# Editing an antibody Fv against alanyl-tRNA synthetase

The target was alanyl-tRNA synthetase from *Granulicella aggregans*, possibly a single domain of it.

Target sequence: MTDTRLTFTSQVTDIRLESRSGLAARWQIALEHTLFTSASSTGTLLAIAPSGARLEVPVLGVVEEDGTVWHIVDKPLTDGTEVTGTLAEFLA

Starting Fv, numbered sequentially along each chain: VH: EVKLEESGGGLVQPGGSMKLSCVASRFFLEFRSINWVRQSPEKGLEWVAQIKVATENYATHYAESVKGRFTISRDDSKSSVYLQMNNLRAEDTGIYYCTGITFRNWGQGTLVTVSA VL: DIVMTQAAPSVPVTPGESVSISCRSSKSLLDSRGYNELYWFLQRPGQSPQLLIYRATYRKSGVPDRFSGSGSGTAFTLRISRVEAEDVGVYYCMQKLEYPPTFGAGTKLELK

All structures, and all judgements of whether an edit strengthened, weakened or preserved binding, were computed rather than measured.

## VL tyrosine 54 to aspartate

For VL tyrosine 54 to aspartate, the predicted call was worse than the starting design. This framework tyrosine had rested against target Glu32. The aspartate could not be placed reliably, but repulsion between the two carboxylates was a plausible cause.

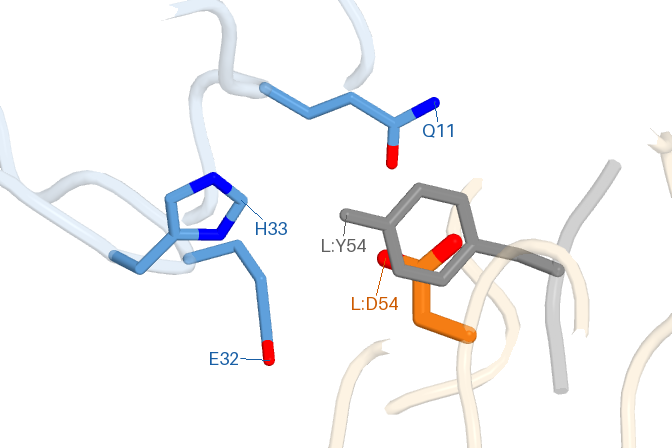
VL tyrosine 54 (gray) to aspartate (orange), with target Gln11, Glu32 and His33 (blue). Only one of the repeated predictions is pictured each time, with dashes for its possible hydrogen bonds; the discussion ignores those that don't recur across predictions.

## VH phenylalanine 28 to methionine

VH phenylalanine 28 to methionine was a predicted improvement and became the current lead. In CDR-H1, the ring had touched target Arg16, Leu17 and Trp27. The flexible methionine kept only Trp27, and VH Ile101 lost contact with target Asp79, so the contacts did not explain the gain.

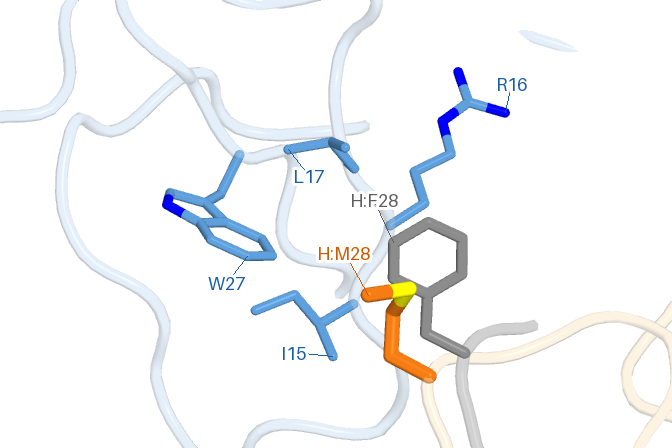
VH phenylalanine 28 to methionine, with target Arg16, Leu17 and Trp27.

## VL glutamate 37 to tyrosine

Against the current lead, VL glutamate 37 to tyrosine lost on predicted affinity. The glutamate had lacked a steady partner, whereas tyrosine lay against target Glu82 and hydrogen-bonded to it. These added contacts left the loss unexplained.

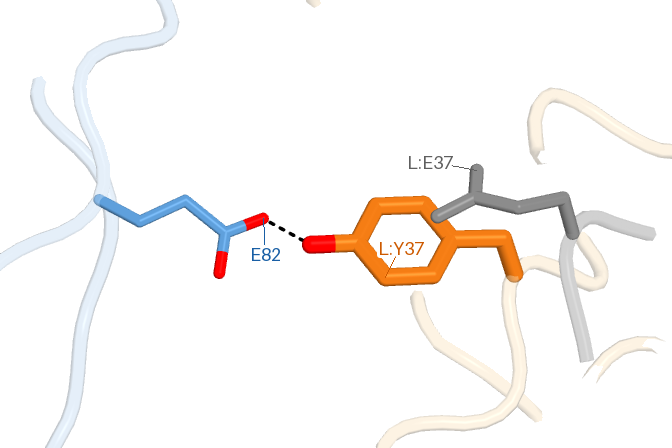
VL glutamate 37 to tyrosine, with target Glu82.

## VH threonine 55 to arginine and threonine 102 to aspartate

With VH threonine 55 to arginine and threonine 102 to aspartate, the modelled grip was far looser. VH Thr55 had grazed target Thr78, and VH Thr102 had leaned on target Gln11. Neither replacement could be positioned with confidence, and neither could be blamed alone.

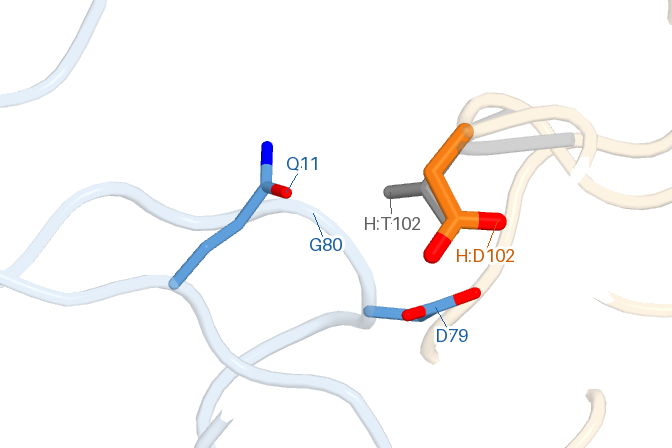
VH threonine 102 to aspartate, overlaid on the earlier pose, with target Gln11, Asp79 and Gly80.

## VH phenylalanine 31 to serine and VL serine 61 to threonine

Per the model, VH phenylalanine 31 to serine with VL serine 61 to threonine probably lowered affinity greatly. VH Phe31 had nestled among target Ile15, Trp27, Pro76 and Thr78, while VL Ser61 had hydrogen-bonded to target Glu32. The new pose was uncertain. Uncovering that largely nonpolar patch was a likely cost, although the edits were not separated.

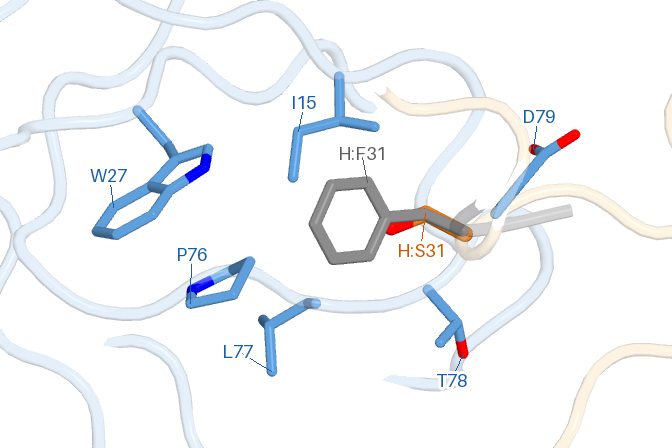
VH phenylalanine 31 to serine, with target Ile15, Trp27, Pro76 and Thr78.

## VL tyrosine 35 to phenylalanine

For VL tyrosine 35 to phenylalanine, the computed call was little difference. The tyrosine had only brushed target Thr9, and phenylalanine made no lasting contact, suggesting that the hydroxyl was dispensable. The edit was not kept at this step.

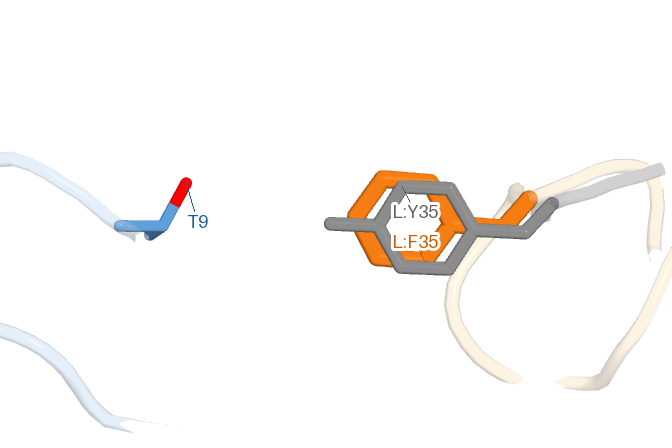
VL tyrosine 35 to phenylalanine, with target Thr9.

## VH arginine 32 to lysine

VH arginine 32 to lysine brought essentially no predicted change from the current lead. Lysine preserved the salt bridges to target Asp14 and Asp79, so either cation appeared to suit this acidic pair. Arginine stayed.

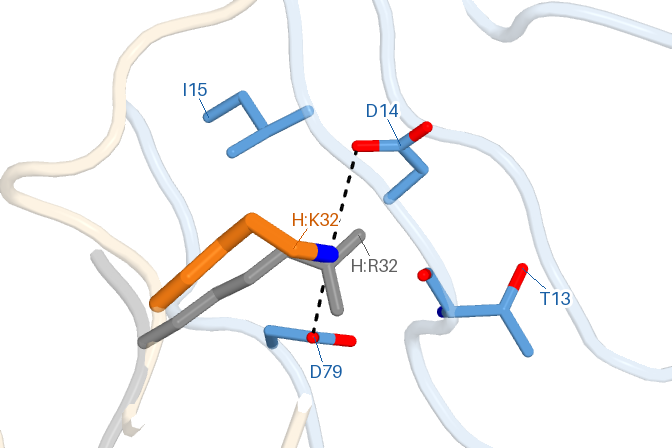
VH arginine 32 to lysine, with target Asp14 and Asp79.

## VH phenylalanine 31 to isoleucine

The VH phenylalanine 31 to isoleucine variant lost heavily on predicted affinity. Besides covering the nonpolar patch, Phe31 had shared a main-chain hydrogen bond with target Asp79. Isoleucine had no dependable placement. Hydrophobicity alone therefore seemed insufficient, perhaps because a shorter, branched side chain could not replace a broad ring.

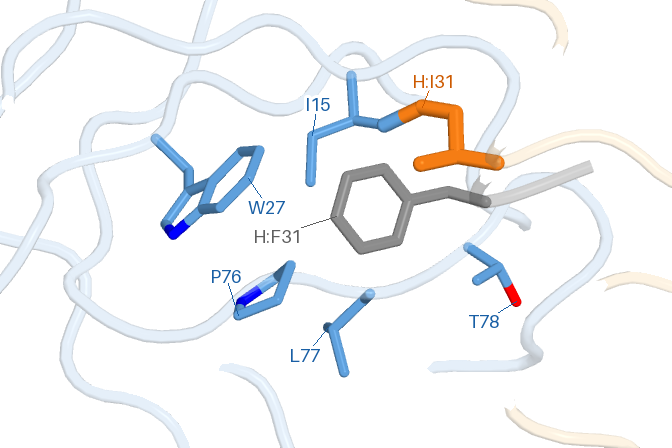
VH phenylalanine 31 to isoleucine, with target Ile15, Trp27, Pro76 and Thr78.

## VL tyrosine 35 to phenylalanine and tyrosine 54 to threonine

With VL tyrosine 35 to phenylalanine and tyrosine 54 to threonine, the modelled grip was tighter, and both edits entered the current lead. VL Phe35 now met target Thr9 and His33. VL Thr54 kept the contact with target Glu32 and added a hydrogen bond, although VH Arg104 lost its salt bridge to that glutamate. Since the position 35 edit had been neutral alone, threonine was the likelier contributor.

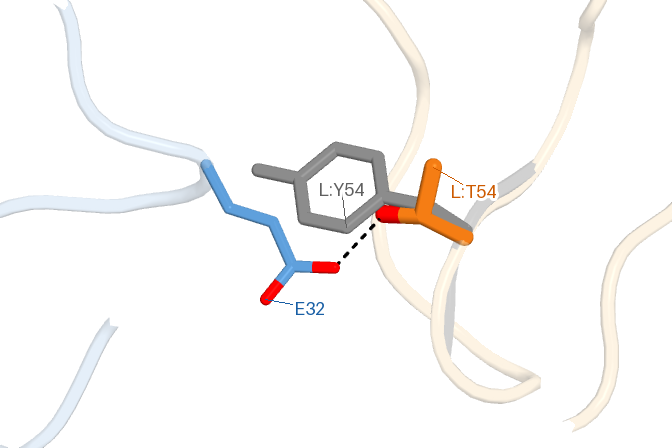
VL tyrosine 54 to threonine, with target Glu32 and the old binder overlaid on the new pose.

## VL arginine 55 to phenylalanine

Per the model, VL arginine 55 to phenylalanine probably cut affinity sharply. The ring still lay against target Gln11 and Glu32, but the arginine's salt bridges to target Glu32 and Glu82 disappeared, along with contacts made by other VL residues. A positive charge between these glutamates appeared to matter more than bulk.

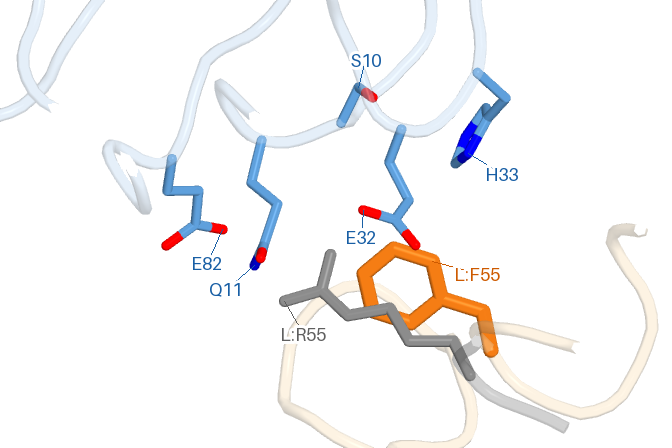
VL arginine 55 to phenylalanine, with target Gln11, Glu32 and Glu82.

## VH arginine 104 to tyrosine

VH arginine 104 to tyrosine was a predicted improvement on the current lead and was carried forward. At this CDR-H3 position, both side chains rested on target Thr13. With the arginine's salt bridge already gone, a rigid, neutral ring may have covered that threonine at a lower cost in desolvation.

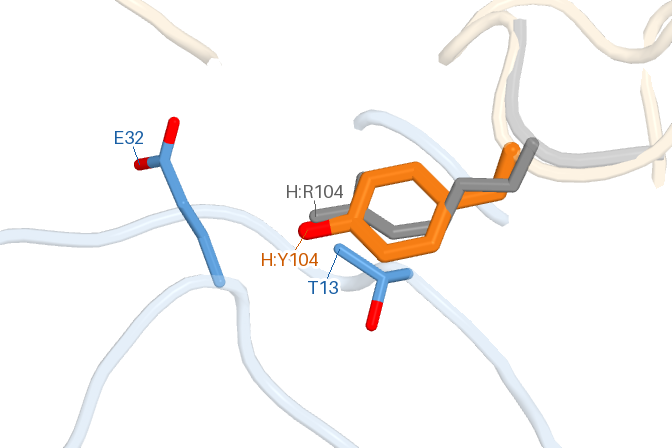
VH arginine 104 to tyrosine, with target Thr13 and Glu32.

## VH tyrosine 104 to leucine

For VH tyrosine 104 to leucine, the predicted call was worse. Leucine scarcely reached target Thr13, and VL Tyr58 lost its hydrogen bond to target His33. The reach and flat face of tyrosine seemed the better fit.

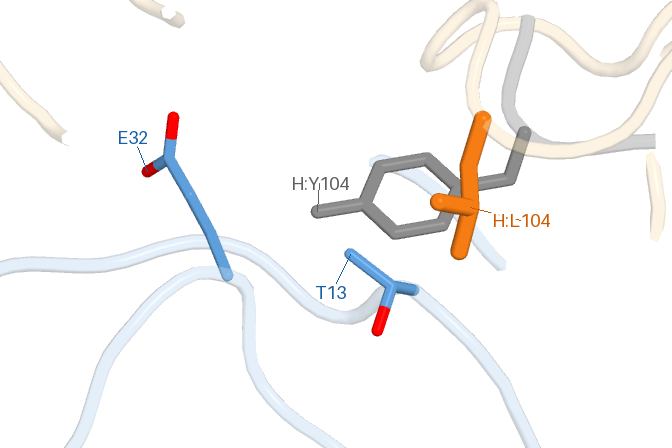
VH tyrosine 104 to leucine, with target Thr13 and Glu32.

## VH phenylalanine 31 to tyrosine and tyrosine 104 to asparagine

Against the current lead, VH phenylalanine 31 to tyrosine with tyrosine 104 to asparagine lost on predicted affinity. VH Tyr31 kept most of the old contacts but parted from target Trp27. VH Asn104 hydrogen-bonded to the backbone of target Thr13 instead of lying against the residue. Either loss of packing could have been responsible.

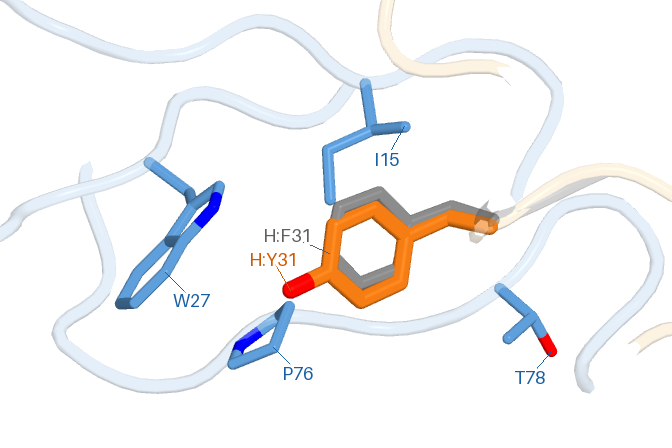
VH phenylalanine 31 to tyrosine, with target Ile15, Trp27, Pro76 and Thr78.

## VL serine 61 to asparagine

With VL serine 61 to asparagine, the modelled grip was about as tight as before. Asparagine kept the hydrogen bond to target Thr68 and traded one to the backbone of target Gly67 for simple contact. Either small polar residue seemed adequate, and serine stayed.

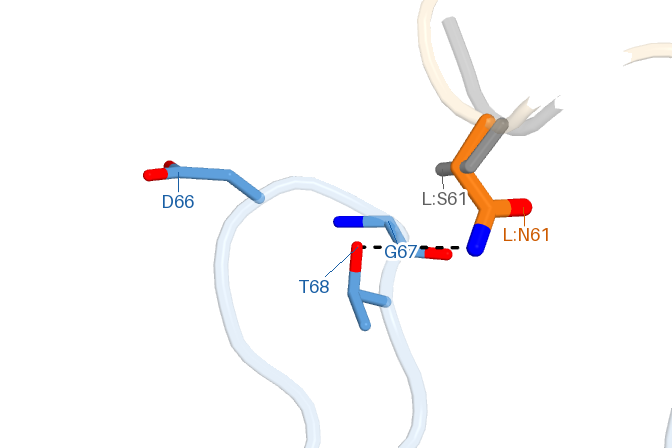
VL serine 61 to asparagine, with target Asp66, Gly67 and Thr68.

## VL threonine 54 to tyrosine

Per the model, reverting VL threonine 54 to tyrosine probably lowered affinity by a wide margin. Tyrosine still touched target Glu32 but hydrogen-bonded to its backbone instead of its side chain. VL Arg33, Phe35 and Tyr58 all lost packing, suggesting that the larger residue unsettled the surrounding interface. This variant isolated the value of threonine in the current lead.

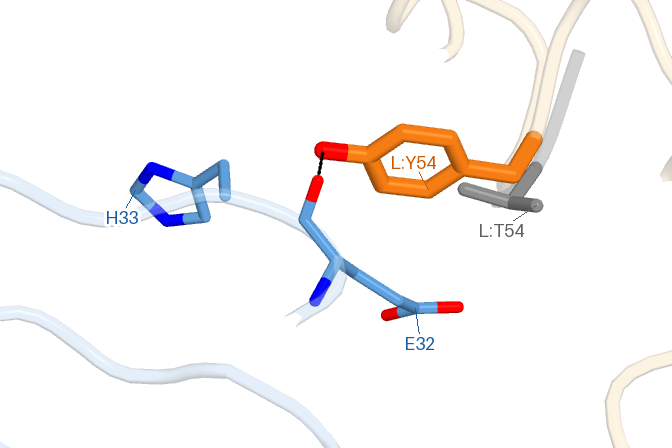
VL threonine 54 to tyrosine, with target Glu32 and His33.

## VH arginine 32 to tryptophan and tyrosine 104 to serine

For VH arginine 32 to tryptophan with tyrosine 104 to serine, the computed call was far worse. Tryptophan touched target Asp14 and Asp79 without the former salt bridges, while serine still met target Thr13 but offered less surface. VL Arg55 also lost its salt bridge to target Glu32. The cost could not be apportioned between the edits.

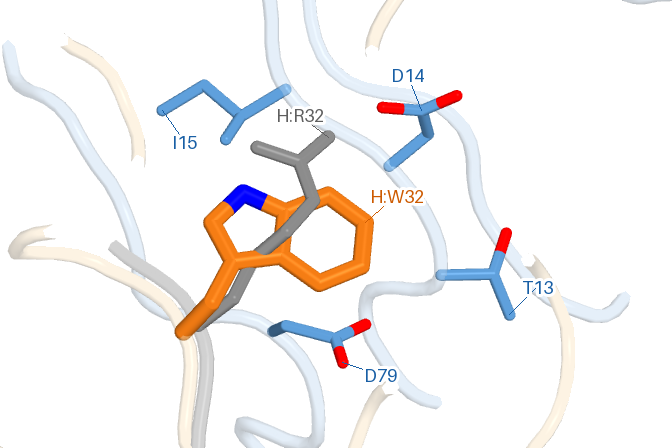
VH arginine 32 to tryptophan, with target Asp14 and Asp79.

## VL glutamate 37 to tyrosine in a later background

VL glutamate 37 to tyrosine now brought little predicted change from the current lead and was not kept. It replaced a like charge near target Glu82 with a hydrogen bond, but VL Tyr58 lost its bond to target His33. The effects may have offset each other.

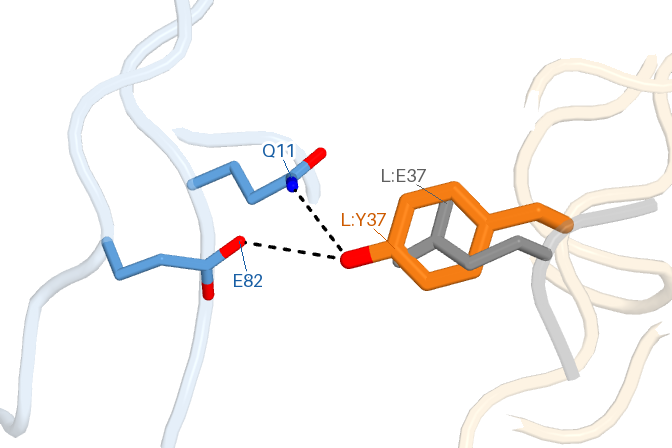
VL glutamate 37 to tyrosine, with target Gln11 and Glu82.

## VH arginine 32 to tyrosine

The VH arginine 32 to tyrosine variant roughly tied on predicted affinity, and arginine stayed. Tyrosine gave up the salt bridges but hydrogen-bonded to target Asp14 and the Ile15 backbone, while resting against target Ile15 and Asp79. Hydrogen bonding and packing could apparently substitute for charge here.

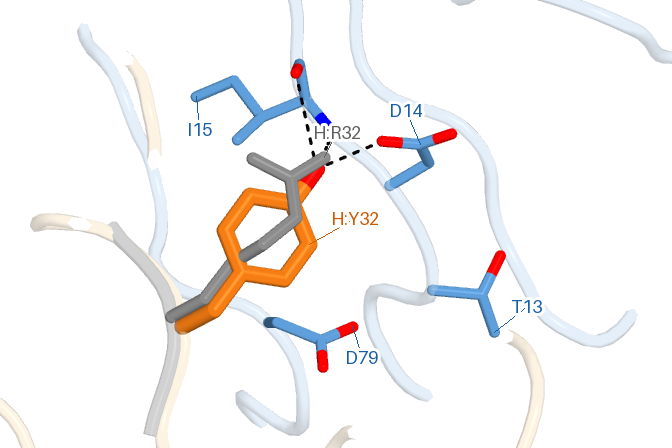
VH arginine 32 to tyrosine, with target Asp14, Ile15 and Asp79.

## The final design and the target's preferences

The best design carried VH phenylalanine 28 to methionine, VH arginine 104 to tyrosine, VL tyrosine 35 to phenylalanine and VL tyrosine 54 to threonine. It was predicted to bind far better than the start, with moderate confidence in its interface.

Final sequence: VH: EVKLEESGGGLVQPGGSMKLSCVASRFMLEFRSINWVRQSPEKGLEWVAQIKVATENYATHYAESVKGRFTISRDDSKSSVYLQMNNLRAEDTGIYYCTGITFYNWGQGTLVTVSA VL: DIVMTQAAPSVPVTPGESVSISCRSSKSLLDSRGFNELYWFLQRPGQSPQLLITRATYRKSGVPDRFSGSGSGTAFTLRISRVEAEDVGVYYCMQKLEYPPTFGAGTKLELK

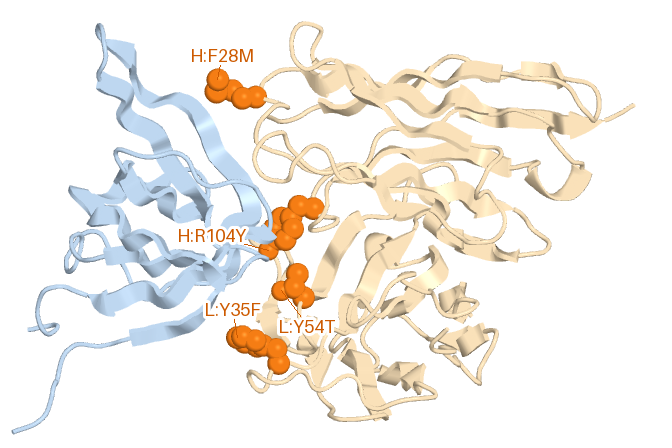
The final complex, with the target pale blue, the binder pale orange and the changed side chains as orange spheres.

On VH, the predictions favored phenylalanine at 31 against the target's Ile15, Trp27, Pro76 and Thr78, tyrosine at 104 over target Thr13, and, for unclear reasons, methionine at 28. VH position 32 accepted arginine, lysine or tyrosine, each able to donate hydrogen bonds beside target Asp14 and Asp79.

On VL, they favored arginine at 55, bridging target Glu32 and Glu82, and a small hydroxyl-bearing threonine at 54 beside target Glu32. VL position 35 tolerated phenylalanine or tyrosine, and 61 serine or asparagine.

The predictions argued against aliphatic replacements for the rings at VH 31 and 104, an acid or bulky ring at VL 54, and trading the charge at VL 55 for a ring. Added contacts alone were a poor guide: tyrosine at VL 37 gained a hydrogen bond in both backgrounds without improving predicted binding.